An arginine stands out from a short helix on the target, a MEDS domain-containing protein from Mycolicibacterium. Around it lie hydrophobic side chains, a strand and several loops. The binder is a 65-residue minibinder.

Target: MPEPARPHDHVVNFYDTDDDMVDDVSRFLGAGLSAGEAVVVIATAEHRESLSAKLTAHGIDLAAAGADGRYRCHDAAETLAAFTVDGALSQERFVEVIGGVIADASSGGRHVRAFGEMVALLWADGNVPGALGLEAMWNDLARTAKFSLYCAYPTGIVSRAGDLDGRQRICAEHSGVVAPRG

Starting binder: SIEEEYKKELEKIKKIIRDYIRQSKGNLAGVKFLAKLGIKDFKEKGLPTKELEKLKEEFLKEAEQ

Co-folded model of the target and the binder:
Amino acid sequence: MPEPARPHDHVVNFYDTDDDMVDDVSRFLGAGLSAGEAVVVIATAEHRESLSAKLTAHGIDLAAAGADGRYRCHDAAETLAAFTVDGALSQERFVEVIGGVIADASSGGRHVRAFGEMVALLWADGNVPGALGLEAMWNDLARTAKFSLYCAYPTGIVSRAGDLDGRQRICAEHSGVVAPRG
Amino acid sequence: SIEEEYKKELEKIKKIIRDYIRQSKGNLAGVKFLAKLGIKDFKEKGLPTKELEKLKEEFLKEAEQ
């Protein structure tokens, strides 16, 4: 079982199937919504749809949460593009874009839980240094903004031979790791 | 030689996982994951996996300390 998120936690989830990821992430997000926290989802359209369905199946009123500003969704590729300049990630733009999203979600002082897949898009594209840089940008943002972060990578994209150093470095950027059960 | 490659690869993966243990303050799931993928890497290279599979348990004990 994944551990409950703590303030400022940065958890990485390595998953074999979308169902496993959706189960784990929906528990993380659902716990936040049930506690009155805000949730920010930065994911593919398919995963946003699956997560919303799972949260609704768990009895969470997403329409009400959305109207209250506590449930916010953004497309992973579009969001990544918003802070990519000439093919490179801009930390200044990341702080403007992502910092703005987190600040809006934290209205009234509520805690924010964020789920992000932008790092997996970078890794899948062969841009491991970009994925590591983005993980570091998230950690730097957490020094001045209050949120818990859950990142996810498909096992298939991180299992290639010769990537062991990258895998270790990704794990080291996180306060917790959730790995495939089998 | 195959023996030289084996020793080199084994020492490499031991260092990687032990560096992680020192950094992670006992994140057992991460240790299990890195060891599992290291074993997969050895299989794909045609290297023996017995010693690394045994070391996985040692890594877990180290991470708990």

Every structure and binding outcome here is computed, not measured. Substitutions always refer to the binder and are made on the working design, the best so far. The starting binder has no reliably predicted pose.

## Design 1: N27E/K40E

Neither binder N27, in a loop, nor K40, in helix 2, has a known contact. With N27E/K40E, does the binder hold on any differently?

Prediction: Yes, its hold weakens. No dependable pose emerges to show which glutamate is responsible.

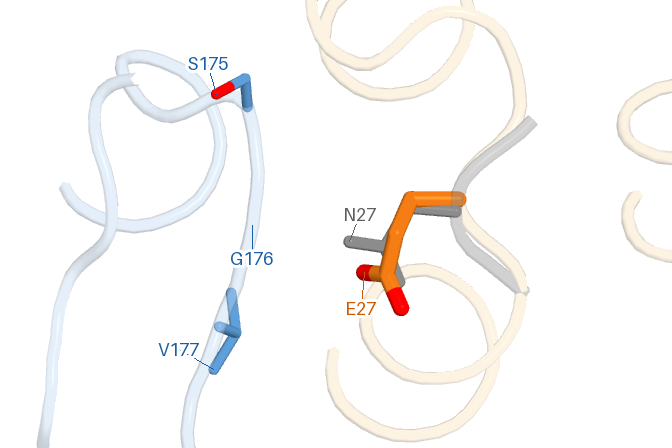
N27E near target S175, G176 and V177, with the old binder laid onto the new pose; the old side chain is gray, the new one orange and the target's residues blue. Here and below, any dashes link polar atoms that lie close in one sampled model; the text counts only contacts that most of the models share.

## Design 2: Q23L

Binder Q23, in helix 1, has no known partner either. Does Q23L bind more or less avidly?

Prediction: About equally. The pose stays uncertain, and the starting sequence remains the working design.

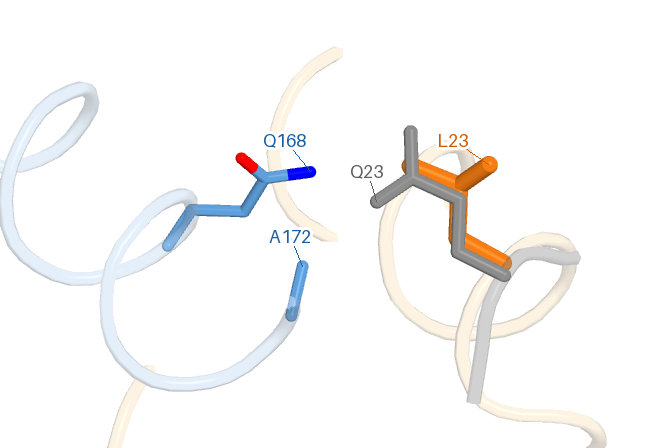
Q23L near target Q168 and A172.

## Design 3: N27I

Is a hydrophobic replacement for the loop asparagine, N27I, an improvement?

Prediction: No, a regression. The placement is still unresolved, though an exposed loop may prefer a polar residue.

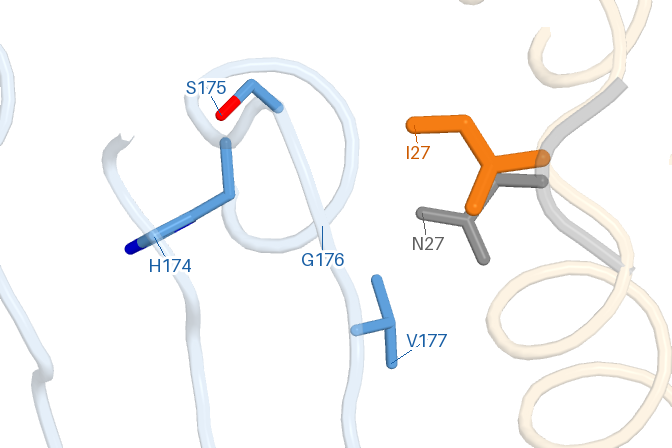
N27I near target H174 through V177.

## Design 4: L34I/L37Y

These two helix 2 leucines have no established contacts yet. Should L34I/L37Y be avoided?

Prediction: Not necessarily; the pair is neutral. I34 rests against target Q168 and C171, and Y37 against target S159 and R167, but without a gain neither is kept.

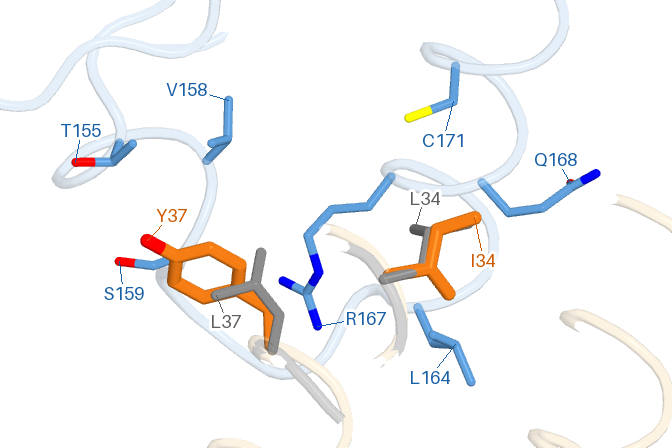
L34I/L37Y near target S159, R167, Q168 and C171.

## Design 5: N27Q

N27Q lengthens the loop asparagine by one carbon. Does the hold change?

Prediction: Yes, it tightens. Q27 hydrogen-bonds to the backbone of target S175. Glutamine probably offers both reach, which asparagine lacks, and a side-chain hydrogen-bond donor, which glutamate and isoleucine lack. N27Q joins the working design.

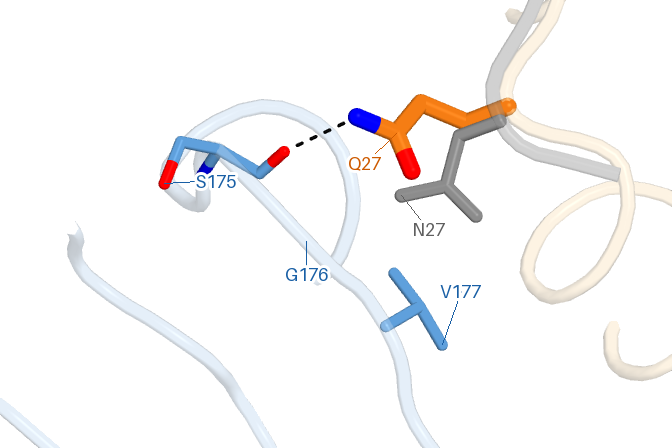
N27Q near target S175, G176 and V177.

## Design 6: D41Q

Binder D41, in helix 2, forms a salt bridge with target R167. Is D41Q more or less avid?

Prediction: Far less avid. The pose becomes unreliable, suggesting that the charge pair anchors the helix and a neutral amide cannot replace it.

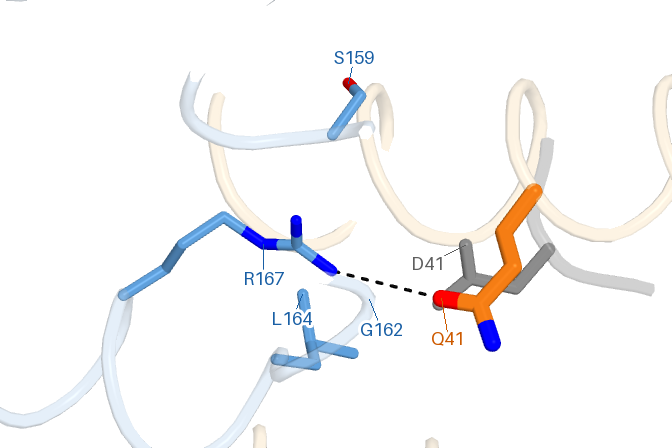
D41Q near target L164 and R167.

## Design 7: K40I

Binder K40 lies against target S159. Does K40I improve binding?

Prediction: No, it is a step back. The binder loses its defined placement, perhaps because a stiff, branched side chain suits this polar spot less than flexible lysine.

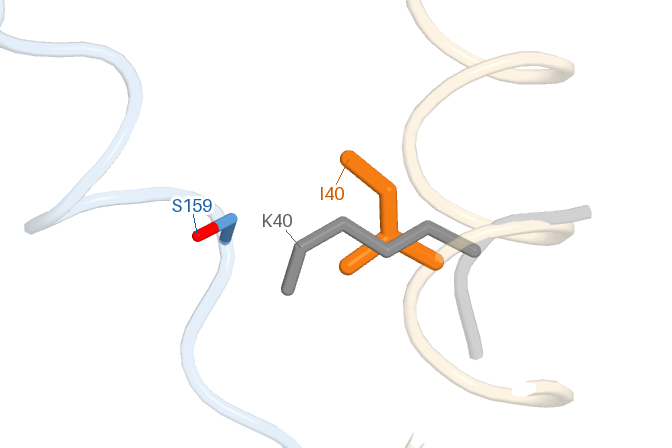
K40I near target S159.

## Design 8: Y20H

Binder Y20, in helix 1, covers target Q168, C171 and A172. Should we steer clear of Y20H?

Prediction: Yes, binding drops. No trustworthy pose remains; the smaller, more polar ring probably covers this patch poorly.

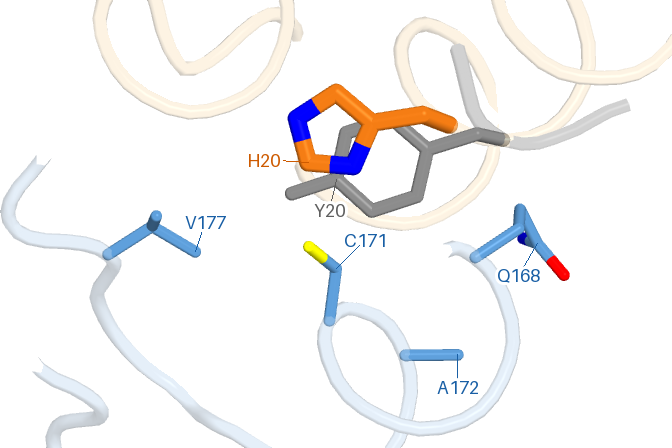
Y20H near target Q168, C171 and A172.

## Design 9: L37V

Binder L37 sits against target S159 and R167. Does L37V alter the grip?

Prediction: Yes, it loosens. The pose is uncertain, and valine is plausibly too short to reach those partners.

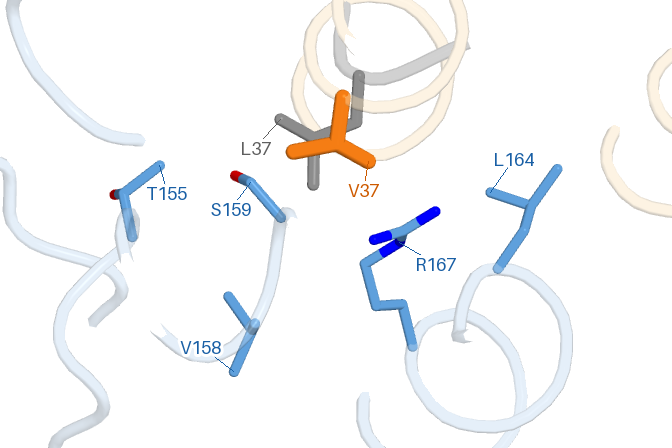
L37V near target S159 and R167.

## Design 10: L37F

L37F puts a ring on the same leucine's spot beside target S159 and R167. More avid, or less?

Prediction: About equally avid. F37 keeps both partners and adds target T155, but binder L34 leaves target C171, while binder Q27 and F33 shift partners. Gains and losses seem to cancel, and leucine stays.

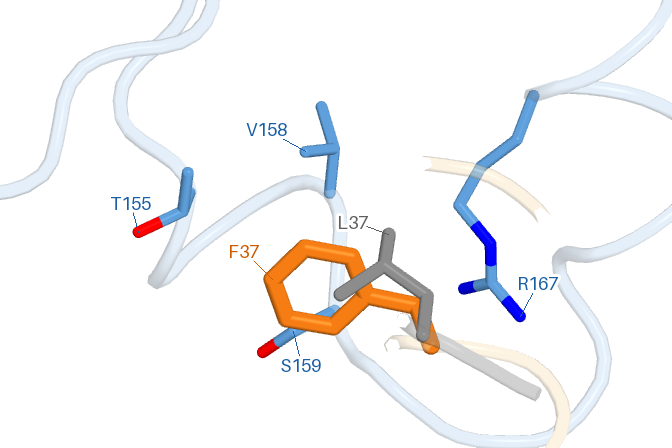
L37F near target T155, S159 and R167.

## Design 11: G30R/L34F

In helix 2, binder G30 grazes target V177, and L34 nestles against target R167, Q168 and C171. Is G30R/L34F an improvement?

Prediction: No, a large regression. The pose is no longer dependable. Either larger side chain could crowd the interface, and we cannot separate their effects.

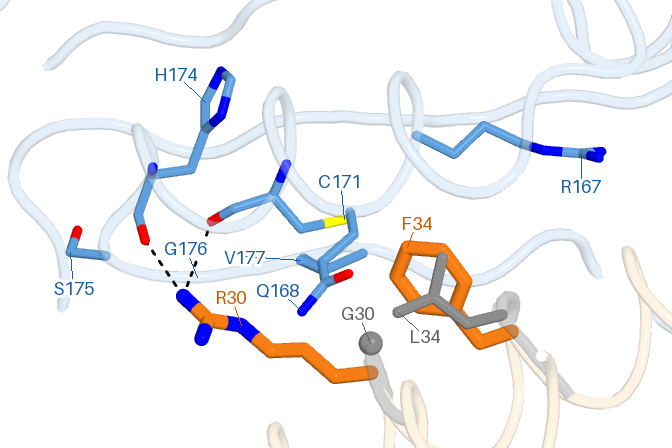
G30R/L34F near target R167, Q168, C171 and V177.

## Design 12: I13T

Binder I13, in helix 1, touches target L164. Should I13T be avoided?

Prediction: No, it greatly boosts binding. T13 still touches L164, and the backbone of binder I16 gains a hydrogen bond to target Q168. The smaller residue may let the helix settle closer, though the contacts only partly explain so large a gain. I13T is carried forward.

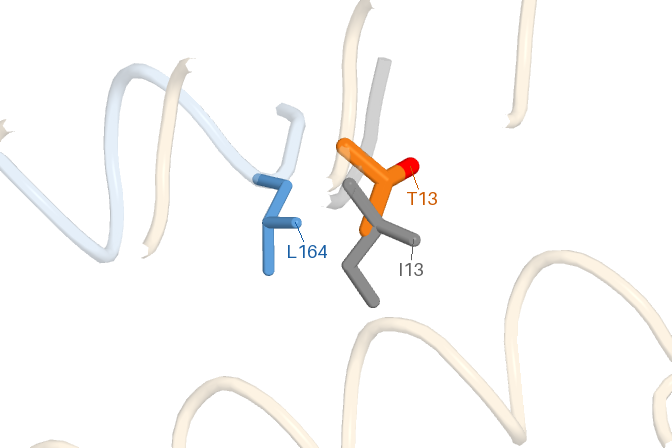
I13T near target L164.

## Design 13: A29Y/K36E

In helix 2, binder A29 rests on target V177, and K36 just brushes target G182. Does A29Y/K36E change the hold?

Prediction: Yes, it weakens sharply. No reliable pose survives. Tyrosine's bulk, the reversed charge or both could be responsible.

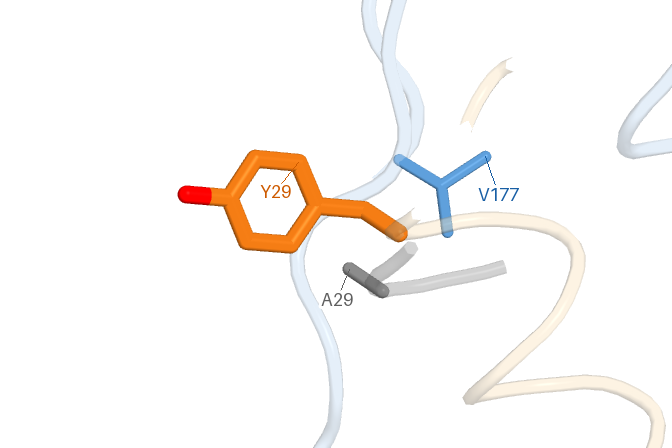
A29Y near target V177.

## Design 14: K36E

Now K36E alone replaces the lysine that skims target G182. Is binding more or less avid?

Prediction: Less avid. E36 finds no lasting partner. Binder I16 loses its hydrogen bond, and binder A29 and L37 lose contact with target V177 and S159, respectively. Negative charge seems unwelcome here, and the milder decline suggests that A29Y did additional harm.

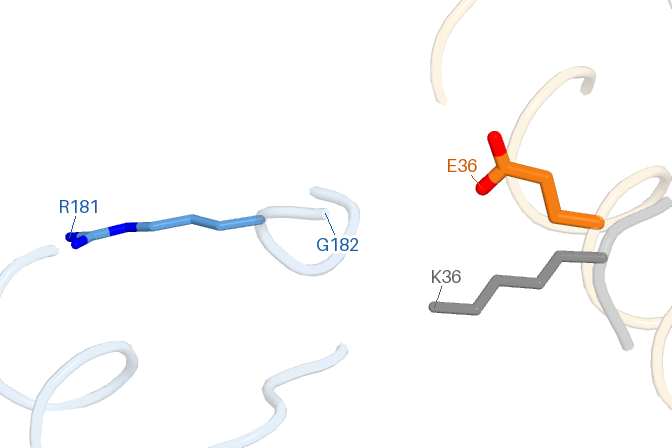
K36E near target R181 and G182.

## Design 15: L34I

Binder L34 meets target R167, Q168 and C171. Is L34I, on its own, an improvement?

Prediction: No, a steep regression. I34 trades R167 for target L164. Binder Q23 and Q27 make new hydrogen bonds, but I16's bond and A29's packing disappear. Branching near the backbone probably shifts the fit, a cost that design 4 may have hidden through L37Y or its poorly placed starting point.

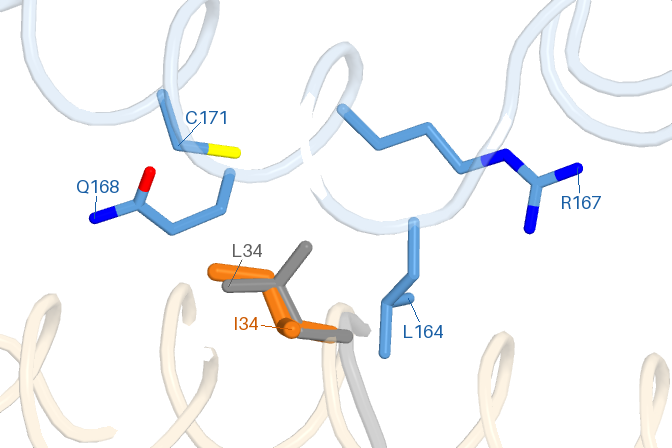
L34I near target L164, R167, Q168 and C171.

## Design 16: A29D/F33M

Binder A29 contacts target V177, while F33, also in helix 2, lies across target F14, T155, V158 and A179. Is A29D/F33M one to avoid?

Prediction: No, it strengthens binding. D29 meets target A179, and M33 fits against target F14, V177 and P180. Binder I17 reaches target L164, binder K32 reaches target P180, and binder K36 forms a salt bridge with target D16, although binder L37 leaves target S159. Flexible methionine may let the helix reseat, but neither substitution can be credited alone. Both are kept.

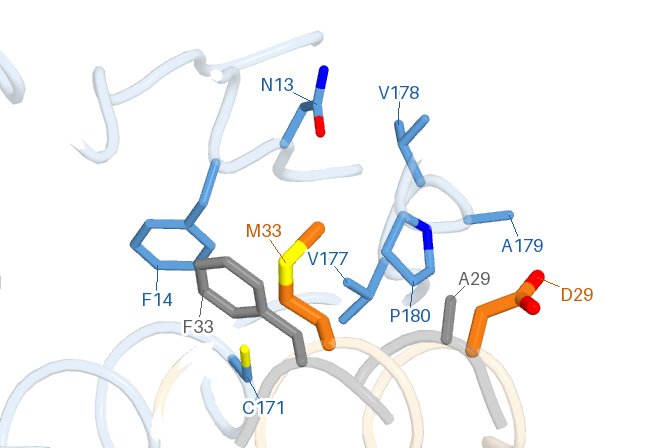
A29D/F33M near target F14, V177, A179 and P180.

## Design 17: S24K/K40N

Binder S24, in the loop, and K40 make only glancing contact with target A172 and T155, respectively. Does S24K/K40N grip differently?

Prediction: Yes, far more weakly. K24 hydrogen-bonds to the backbone of target A172 and H174, and N40 grazes target S159. However, binder I16 loses its hydrogen bond, and binder I17 and K32 lose their packing. Either substitution may pull the binder out of position.

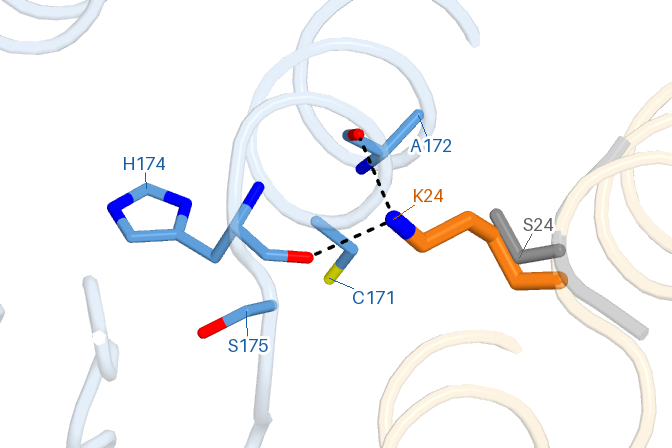
S24K near target A172 and H174.

## Design 18: K45A

Binder K45, in helix 2, has no persistent target contact. Does K45A bind more or less avidly?

Prediction: Much less avidly. The pose becomes unreliable, which the contacts do not explain.

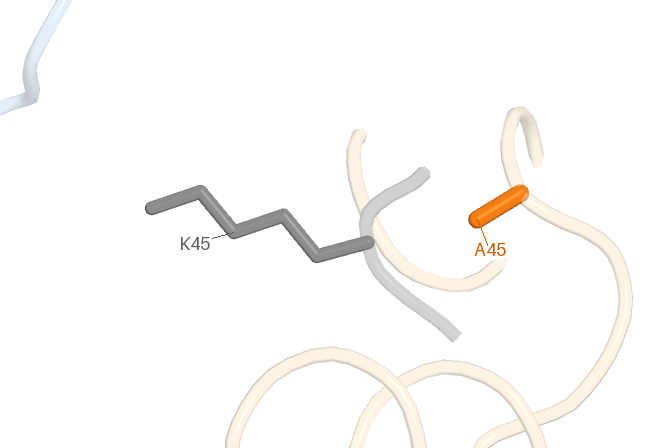
K45A laid onto the earlier design's pose, with no target residue close enough to draw.

## What the target wants

The best is design 16, carrying I13T/N27Q/A29D/F33M. It has a confidently modelled interface and is predicted to bind far better than the start.

Final binder: SIEEEYKKELEKTKKIIRDYIRQSKGQLDGVKMLAKLGIKDFKEKGLPTKELEKLKEEFLKEAEQ

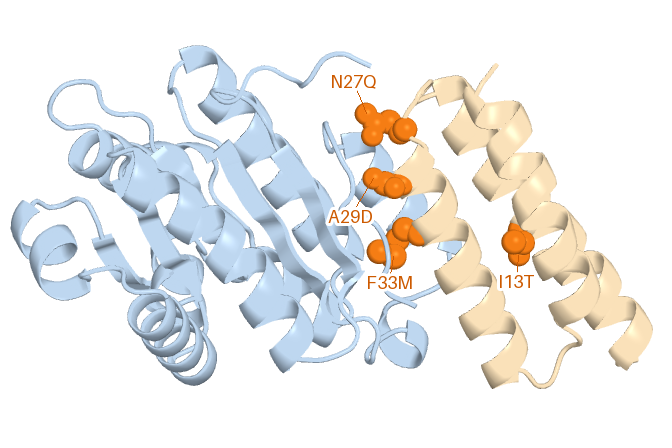
The final complex, with the target pale blue, the binder pale orange and the side chains that differ from the start as orange spheres.

The predictions favor a hydrophobic center with polar anchors. On the binder, I16 and I17 cover target L164, a large ring at 20 and leucine at 34 cover target Q168 and C171, and position 37 needs at least leucine's size. Threonine is preferred to isoleucine at 13. M33, introduced together with D29, packs against target F14 and the loop around P180. The anchors are an acid at 41 for target R167, a lysine at 36 for target D16, and a glutamine at 27 for the backbone of target S175.

The models discourage removing those charges, shrinking 20 or 37, putting isoleucine at 34, and replacing lysine at 40 or 45. Added bulk at 24, 29 and 30 is suspect, though tested only in paired substitutions. A new contact is not in itself a predicted gain, especially when existing ones are lost.